# Mutating a Minibinder Against an Imm-5-like Domain

The target is an Imm-5-like domain-containing protein, and the binder is a 92-residue minibinder.

Target sequence: MDEITFELSTNTKQRDLLRWAMDCAYHVLTFYEEEYPNDKRPRAAIEAGGKWLNNEITVSEARSLAFKAHAAAREAKNEQAIFVARSAGHTAATVHVKTHAVHAANYALRVFDYSEKEKEKERIWQYERLLKIIKKTID

Starting binder: NDDEDDDDDDEDDAESQAEFREKFLKTQKLEDEISRLIKSASPSELKKALKKIKKKLKKFKKKYGDENGVVKEILEEAEARIKRRLERARSQ

Computed backbone of the complex, before any changes:
């Protein structure tokens, strides 16, 4: 993650960081689900963010889903799937502690470690997404 | 319900923010070191690194229980990645 995006995130409110973490993790979720189409633990962790924003689940329930995504990461066999599951786990954890959003975004970037070009595209996408979320909230 | 006035006027907790920044930079350096090791190390070097990583992970479980720290996650991932690299080397 570059310095500009990091500094922007540290000055961003927890609910907006949660929305951003969800977008980052969801953007790469296909890299997990193509390998493990019947394992929805990472998806459920990302969805926990939205459910908490809608008052549908508690912080404790979101943390439980985060742990299940991290368990999926420990079980996964390939690096991209591991990083997606970690990104999803940190997304759910952002419900409780906002600094997890930075880790969710960073793990999503690691999915593109195979190509600096694709990783830079994702880095730009993440920055522009955070700006969009912040501008919508300010309005 | 977003009717709270939650503007950007968070008082800068500069010390807490600086501490988080420093921890984050250290974790990124650790990830980069591990990635360089996995990319370039011989099977013998990878086996040695795997032993060190397993020993450090055991200390985390002993000292901190099963709490998810990012350093612990990085080491768990490194263990899995090194094991895969060693499996590929053996298949050749």
């Amino acid at each position: 993650m570059d310095e500009i995006t990091f500094e922007l995130s540290t000055n961003t409110k927890q609910r907006d960081l949660l929305r951003w973490a969800m977008d980052c993790a969801y953007h790469v979720l296909t890299f997990y689900e193509e390998e493990y189409p019947n394992d929805k633990r990472p998806r459920a962790a990302i969805e926990a963010g939205g459910k908490w924003l809608n008052n549908e689940i508690t912080v404790s329930e979101a943390r439980s889903l985060a742990f299940k995504a991290h368990a999926a990461a420990r079980e996964a066999k390939n690096e991209q799937a591991i990083f997606v599951a970690r990104s999803a786990g940190h997304t759910a954890a952002t419900v409780h502690v906002k600094t997890h959003a930075v880790h969710a975004a960073n793990y999503a970037l690691r999915v593109f470690d195979y190509s600096e070009k694709e990783k830079e595209k994702e880095r730009i996408w993440q920055y522009e997404r955070l700006l969009k979320i912040i501008k919508k909230t300010i309005d | 319900n977003d009717d709270e006035d939650d503007d950007d006027d968070d008082e800068d907790d500069a010390e807490s923010q600086a501490e988080f920044r420093e921890k984050f930079l250290k974790t990124q350096k650790l990830e980069d070191e591990i990635s360089r090791l996995i990319k370039s190390a011989s099977p013998s070097e990878l086996k040695k690194a795997l032993k060190k990583i397993k020993k450090k992970l055991k200390k985390f479980k002993k000292k901190y229980g099963d709490e998810n720290g990012v350093v612990k996650e990085i080491l768990e991932e490194a263990e899995a990645r090194i094991k895969r690299r060693l499996e590929r080397a053996r298949s050749q």

Each candidate carries one or more mutations and is compared with the reference, the best design so far. The complexes are computer models, and the binding effects are predictions scored from them, not measurements.

## The site

The binder lays two helices on a mostly helical target surface. From its first helix, Phe20 and Phe24 sit among target residues Phe6, Val102 and His103, while Arg21 faces target Glu3 and Glu7. From its third helix, Glu73, Glu76 and Glu77 gather around target Arg86, and Arg81 pairs with target Glu79.

## Phe20 to Met, Arg21 to Lys, Arg81 to Ile

In the reference, binder Phe20 packs against target Phe6, Thr99, Val102 and His103. Arg21 forms salt bridges with Glu3 and Glu7, and Arg81 forms one with Glu79. Is predicted binding to the target preserved in the variant with all three mutations?

No, it's sharply reduced, so the reference stays. Met20 touches only Thr10, while Lys21 keeps both salt bridges. Ile81 still packs on Glu79 but cannot pair with its charge. The lost aromatic contacts may matter most, though the three changes are not separated.

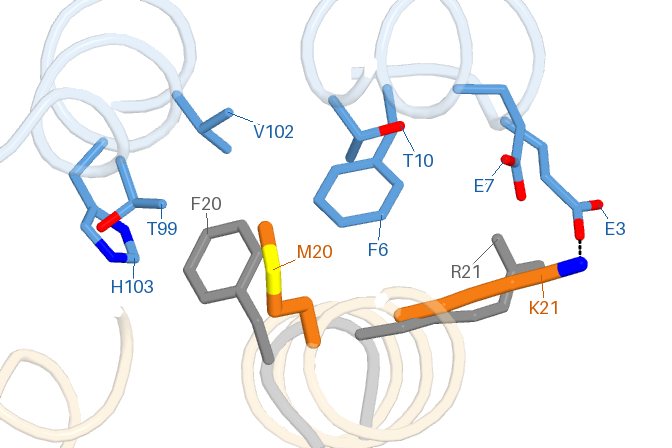
Phe20 to Met and Arg21 to Lys, with the old side chains in gray, the new ones in orange and target residues Glu3, Phe6, Glu7, Thr10, Thr99, Val102 and His103 in blue. Throughout, dashed lines are the polar contacts of just the one model drawn; the discussion ignores those that don't recur across predictions.

## Arg81 to Lys

Binder Arg81, on the third helix, packs on target Glu79 and forms a salt bridge with it. I hope you don't mind my asking, but does Arg81 to Lys reduce how well the binder is predicted to hold onto the target?

Yes, the hold is greatly reduced, and the reference is unchanged. Yet Lys81 keeps both the packing and the salt bridge. Some contacts disappear elsewhere, including the hydrogen bond between binder Glu77 and target Tyr107, but nothing at position 81 itself explains so large a drop.

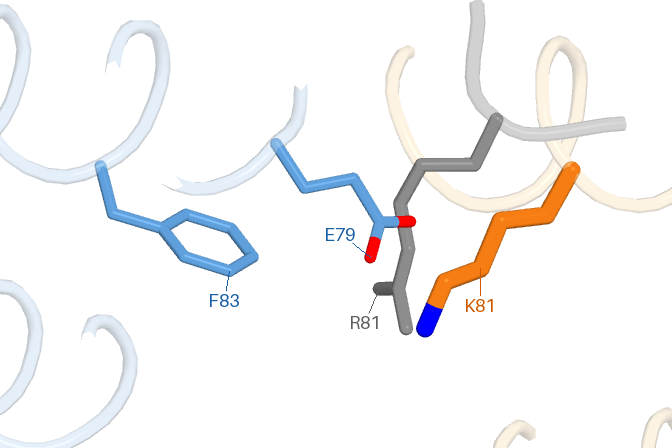
Arg81 to Lys, shown with target residues Glu79 and Phe83.

## Glu73 to Ser

Binder Glu73 packs on target Arg86 and His90, forms a salt bridge with Arg86, and hydrogen-bonds to His90 and Tyr107. State whether Glu73 to Ser is favourable or unfavourable for predicted binding.

Unfavourable, by a wide margin; the reference holds. Ser73 only packs on Arg86, and the pose shifts. Serine is probably too short to replace the lost polar contacts.

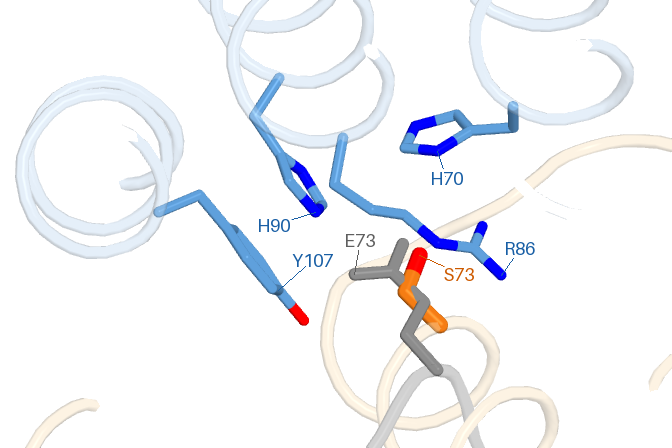
Glu73 to Ser, shown with target residues His70, Arg86, His90 and Tyr107.

## Asp2 to Arg, Glu73 to Asn, Arg81 to Lys

Binder Asp2 lies in a loop with no steady target contact. Glu73 and Arg81 have the same partners as before: Arg86, His90 and Tyr107 for the first, Glu79 for the second. Tell me what this triple mutation does to predicted affinity for the target.

It lowers it severely, and the reference remains. The model finds no trustworthy placement for this candidate, so new contacts cannot be read. Asparagine is shorter than glutamate, which may cost it the same reach that serine lacks, but the blame cannot be divided.

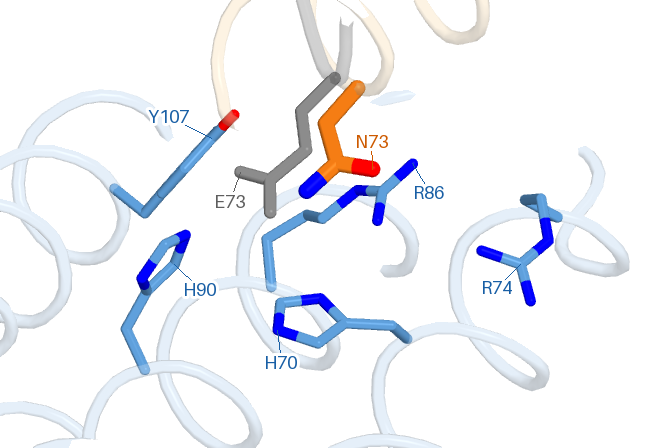
Glu73 to Asn, with the variant laid onto the earlier design's pose and target residues His70, Arg74, Arg86, His90 and Tyr107 drawn.

## Asp2 to Glu, Phe20 to Trp, Glu76 to Phe

Binder Asp2 again starts without a steady contact. Phe20 packs among Phe6, Thr99, Val102 and His103, and Glu76 packs on target Arg74 and pairs with Arg86. Does this combination weaken predicted binding?

Yes, it does, clearly, and the reference is kept. Trp20 gains Thr10 but loses His103. Phe76 still packs on Arg74, but it has no charge to offer Arg86, a likely part of the cost.

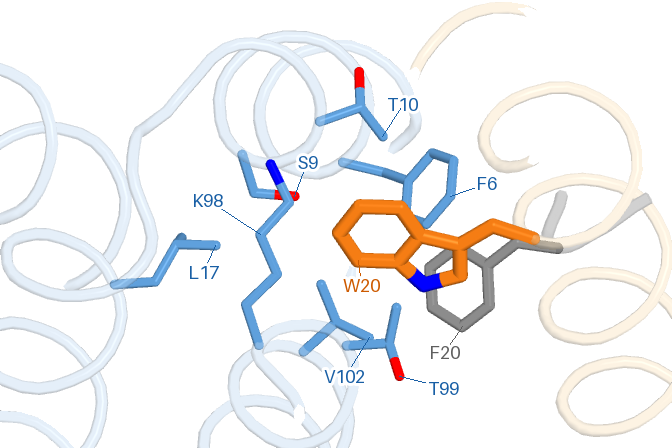
Phe20 to Trp, shown with target residues Phe6, Ser9, Thr10, Leu17, Lys98, Thr99 and Val102.

## Phe24 to Asn

Binder Phe24 packs on target Met1, Phe6, Val102, His103 and Asn106. What happens to binding of the target when the binder carries Phe24 to Asn?

Binding is predicted to deteriorate badly, so the reference stands. The model no longer settles on a reliable pose. Asparagine is small and polar, and probably cannot fill a place where a large aromatic ring had packed.

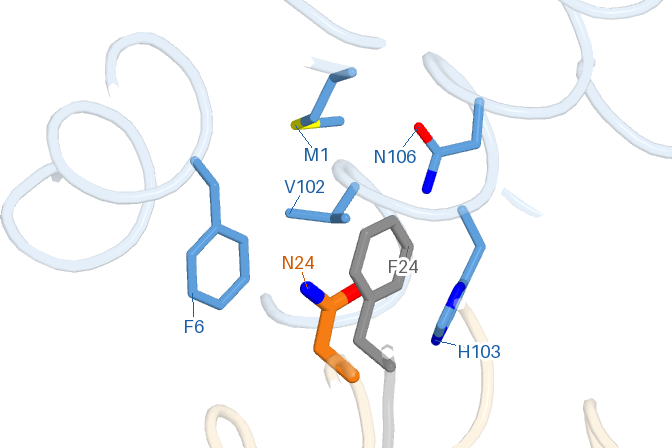
Phe24 to Asn, shown with target residues Met1, Phe6, Val102, His103 and Asn106.

## Asp2 to Glu, Asn68 to Trp, Glu73 to Asp

Binder Asp2 makes no steady contact, and loop residue Asn68 only grazes target His70, Arg74 and Arg86. Glu73 holds its contacts with Arg86, His90 and Tyr107. Is predicted binding preserved in this triple variant?

No, it's heavily reduced, and the reference does not change. With no dependable pose, the new contacts are unknown. Asp73 keeps the negative charge but is shorter, which may hurt; bulky Trp68 could equally be responsible.

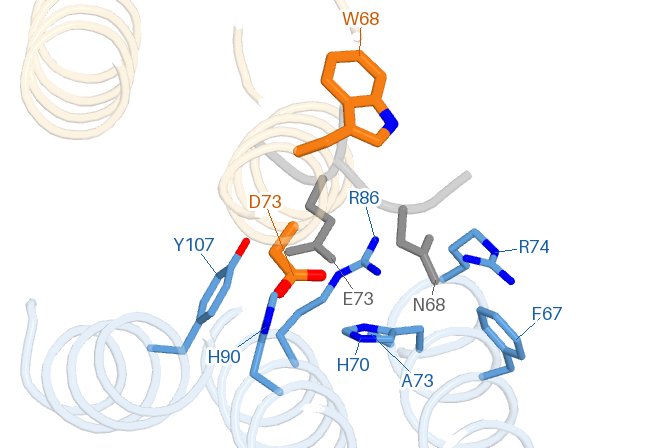
Glu73 to Asp and Asn68 to Trp, with the variant laid onto the earlier design's pose and target residues Phe67, His70, Ala73, Arg74, Arg86, His90 and Tyr107 drawn.

## Asp2 to Pro

Binder Asp2 has no steady partner on the target. Does Asp2 to Pro loosen the binder's predicted hold, if you don't mind my asking?

No, the hold is essentially unaffected, and the reference is retained. Pro2 makes no steady contact either. The pose shifts, but a residue away from the interface plausibly has little to lose.

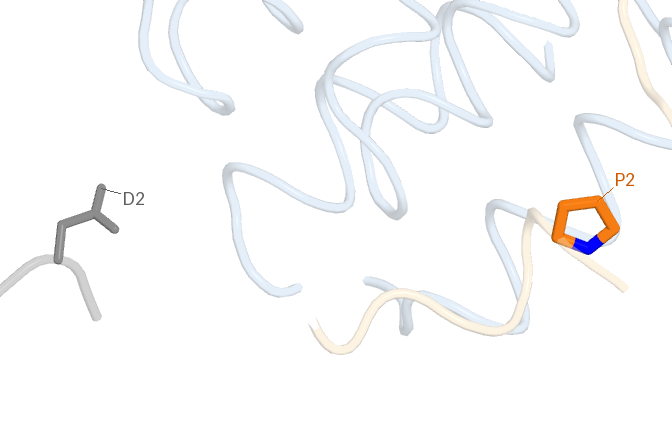
Asp2 to Pro, with the old binder laid onto the new pose and no target residue close enough to be drawn.

## Glu77 to Lys

Binder Glu77 packs on target Ile82 and Tyr107, hydrogen-bonds to Tyr107 and forms a salt bridge with Arg86. State whether Glu77 to Lys is favourable or unfavourable for predicted binding.

Strongly unfavourable; the reference survives. No reliable pose emerges. The mutation puts a positive charge where a negative one had faced Arg86, so repulsion is a reasonable suspect.

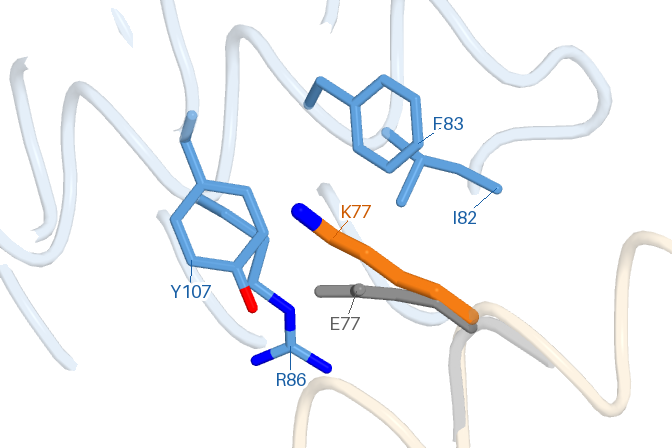
Glu77 to Lys, with the variant laid onto the earlier design's pose and target residues Ile82, Phe83, Arg86 and Tyr107 drawn.

## Arg84 to Gln

Binder Arg84 makes only slight contact with target Lys77 and Glu79. Tell me what Arg84 to Gln does to predicted affinity for the target.

It leaves it about unchanged, so the reference is not replaced. The Gln84 side chain hydrogen-bonds to the backbone of target Lys77, while binder Glu73 loses its salt bridge with Arg86. The gain and the loss may roughly cancel.

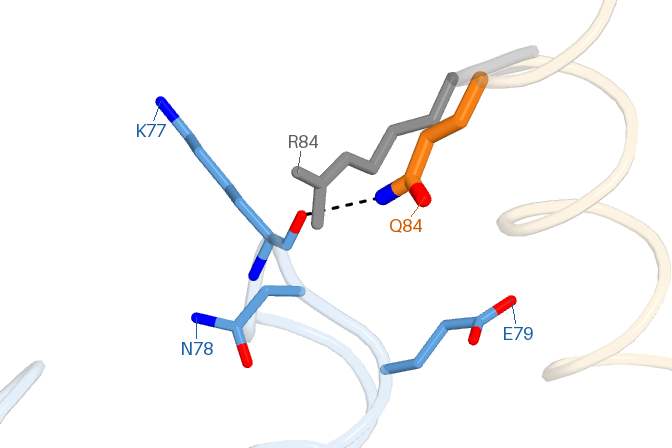
Arg84 to Gln, shown with target residues Lys77, Asn78 and Glu79.

## Glu77 to Asp

Binder Glu77 still packs on Ile82 and Tyr107, bonds to Tyr107 and pairs with Arg86. Does shortening it to Asp weaken predicted binding?

No, it strengthens it, and this candidate becomes the new reference. Asp77 keeps the Ile82 packing and the Arg86 salt bridge but gives up Tyr107. The pose shifts, and binder Glu73 loses its own salt bridge with Arg86. The retained negative charge fits the site, but the contacts do not explain why the shorter acid does better.

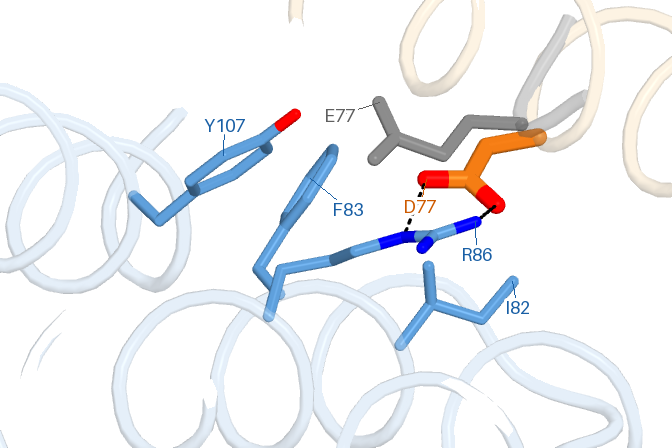
Glu77 to Asp, shown with target residues Ile82, Phe83, Arg86 and Tyr107.

## Gln17 to Ala, Val70 to Thr, Glu73 to Gln

In the new reference, binder Gln17 packs on target Thr10 and Val70 on His103. Glu73 packs on Arg86 and His90 and hydrogen-bonds to His90 and Tyr107. What happens to binding when the binder carries these three mutations?

Binding is predicted to stay level, and the reference is kept. Ala17 loses its contact, and Thr70 keeps His103. Gln73 still packs on Arg86 and hydrogen-bonds to His70 and His90, perhaps because it is as long as glutamate and still polar.

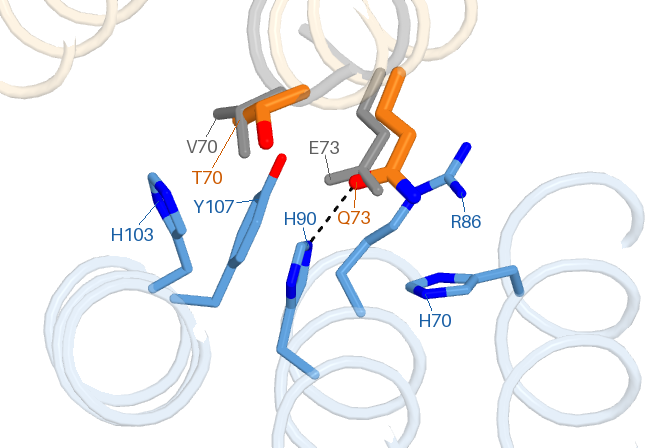
Glu73 to Gln and Val70 to Thr, shown with target residues His70, Arg86, His90, His103 and Tyr107.

## Arg21 to Lys, Leu25 to Phe, Arg81 to Tyr

Binder Arg21 now packs on target Phe6 and pairs with Glu7. Leu25 has no steady contact, and Arg81 packs on and pairs with Glu79. Is predicted binding preserved in this triple variant?

Preserved and improved: all three mutations pass into the new reference. Lys21 keeps the Glu7 salt bridge and packs on Glu3, Phe6 and Glu7. Phe25 packs on target Asp2, Glu3 and Phe6, whereas Tyr81 only brushes Glu79. Phe25's larger aromatic surface may help, but no candidate isolates it.

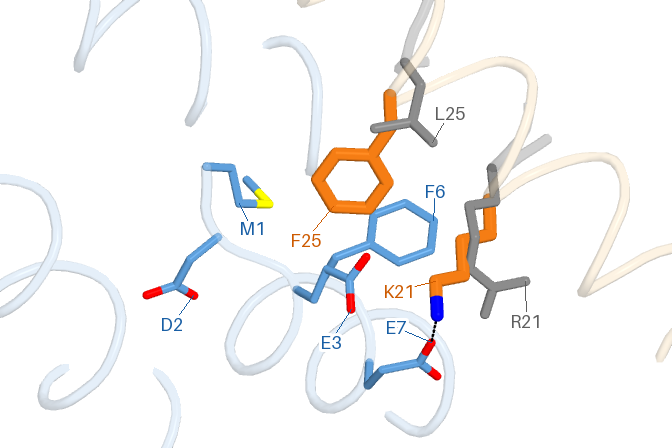
Arg21 to Lys and Leu25 to Phe, shown with target residues Met1, Asp2, Glu3, Phe6 and Glu7.

## Ser35 to Lys, Asn68 to Glu, Ala80 to Gln

Binder Ser35 hardly meets target Arg110, and Ala80 has no steady contact. In the shifted pose of the current reference, Asn68 hydrogen-bonds to Thr99 and His103 and packs on His100 and His103. Might I ask whether this combination reduces the predicted hold on the target?

Yes, the hold is plainly reduced, and the reference stays. Lys35 gains salt bridges with target Glu79 and Asp113 but sits near the like charge of Arg110. Glu68 merely skims Phe67, and Gln80 adds nothing steady. Losing Asn68's contacts probably contributes.

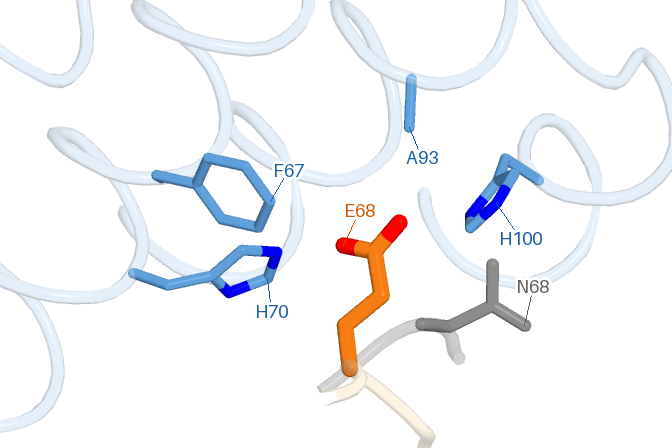
Asn68 to Glu, with the old binder laid onto the new pose and target residues Phe67, His70, Ala93 and His100 drawn.

## Phe20 to Tyr, Glu73 to Val, Glu76 to Thr

Binder Phe20 now packs on Phe6, Thr10, Thr99 and Val102. Glu73 contacts Arg86, His90 and Tyr107, and Glu76 packs on Arg74 and pairs with Arg86. Is this triple mutation favourable or unfavourable for predicted binding?

Very unfavourable, leaving the reference in place. Tyr20 keeps only Phe6 and Thr99, Val73 only Arg86, and Thr76 nothing steady. Replacing two acids with uncharged residues beside Arg86 probably hurts, though the shares cannot be separated.

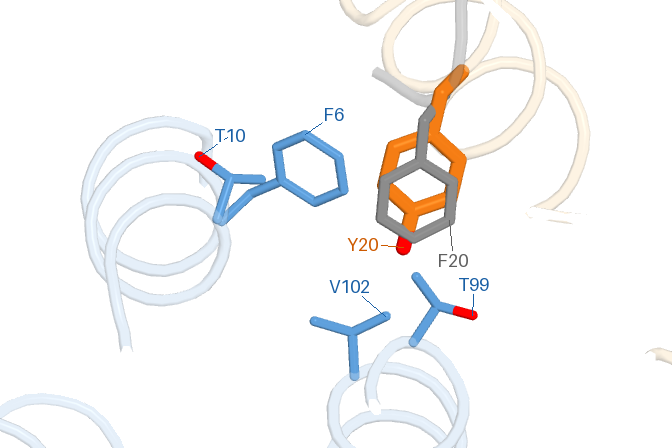
Phe20 to Tyr, shown with target residues Phe6, Thr10, Thr99 and Val102.

## Phe20 to Asn, Asn68 to Val, Glu73 to Leu

Binder Phe20 has the same four partners, Asn68 contacts Thr99, His100 and His103, and Glu73 contacts Arg86, His90 and Tyr107. Tell me what these mutations do to predicted affinity.

They lower it clearly, and the reference is not displaced. Asn20 barely reaches Phe6. Val68 packs on Thr99, His100 and His103 but cannot hydrogen-bond through its side chain, and Leu73 keeps only Arg86. The loss of aromatic bulk at position 20 is one likely cause among three.

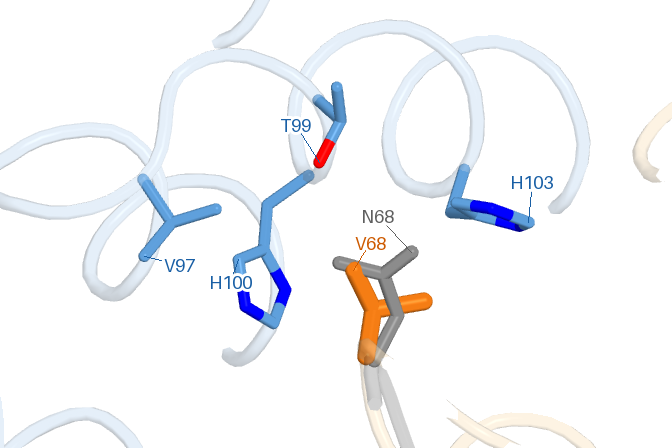
Asn68 to Val, shown with target residues Val97, Thr99, His100 and His103.

## The final design

The overall best is the reference carrying Arg21 to Lys, Leu25 to Phe, Glu77 to Asp and Arg81 to Tyr. It is predicted to bind far better than the starting design.

Final binder: NDDEDDDDDDEDDAESQAEFKEKFFKTQKLEDEISRLIKSASPSELKKALKKIKKKLKKFKKKYGDENGVVKEILEDAEAYIKRRLERARSQ

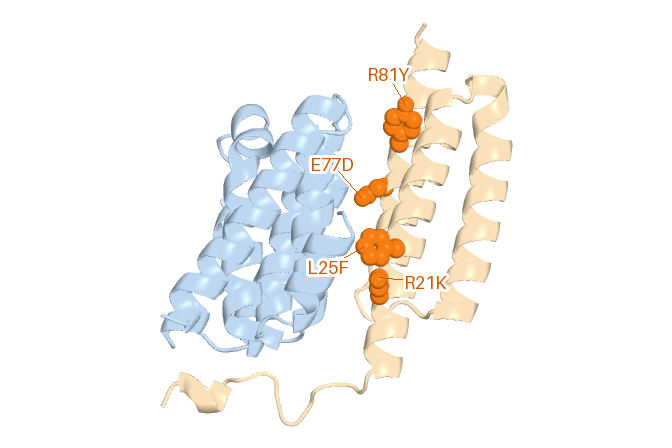
The whole final complex, with the target in pale blue, the binder in pale orange and the side chains that differ from the start as orange spheres.

## What this target wants from a binder

On the first helix, the predictions favor large aromatic residues. Phe24 has the clearest support, since Asn alone is very damaging there. Phe20 is probably best kept: Met, Trp, Tyr and Asn all appear in losing candidates, but always with other changes. Phe25 and Lys21 belong to a winning combination, with Lys21 pairing with target Glu7, though neither is tested alone.

On the third helix, the predictions favor acids facing target Arg86. At position 77, Asp beats Glu, and Lys is strongly disfavored. Position 73 seems to want a side chain both long and polar: Glu serves well and Gln is tolerated in combination, while Ser alone fails and candidates with Asn, Asp, Val or Leu also lose. Glu76 looks worth keeping, though its replacements are never isolated.

Asn68 gains useful-looking contacts in the final pose, and every candidate that replaces it loses, always alongside other mutations. Position 81 is harder to read: Lys alone is poor despite keeping its salt bridge, while Tyr sits in a winning trio. Positions 2 and 84 appear tolerant, at least to Pro and Gln respectively.

The predictions advise against small polar residues in the aromatic patch, positive charge at position 77, and short or nonpolar side chains at position 73.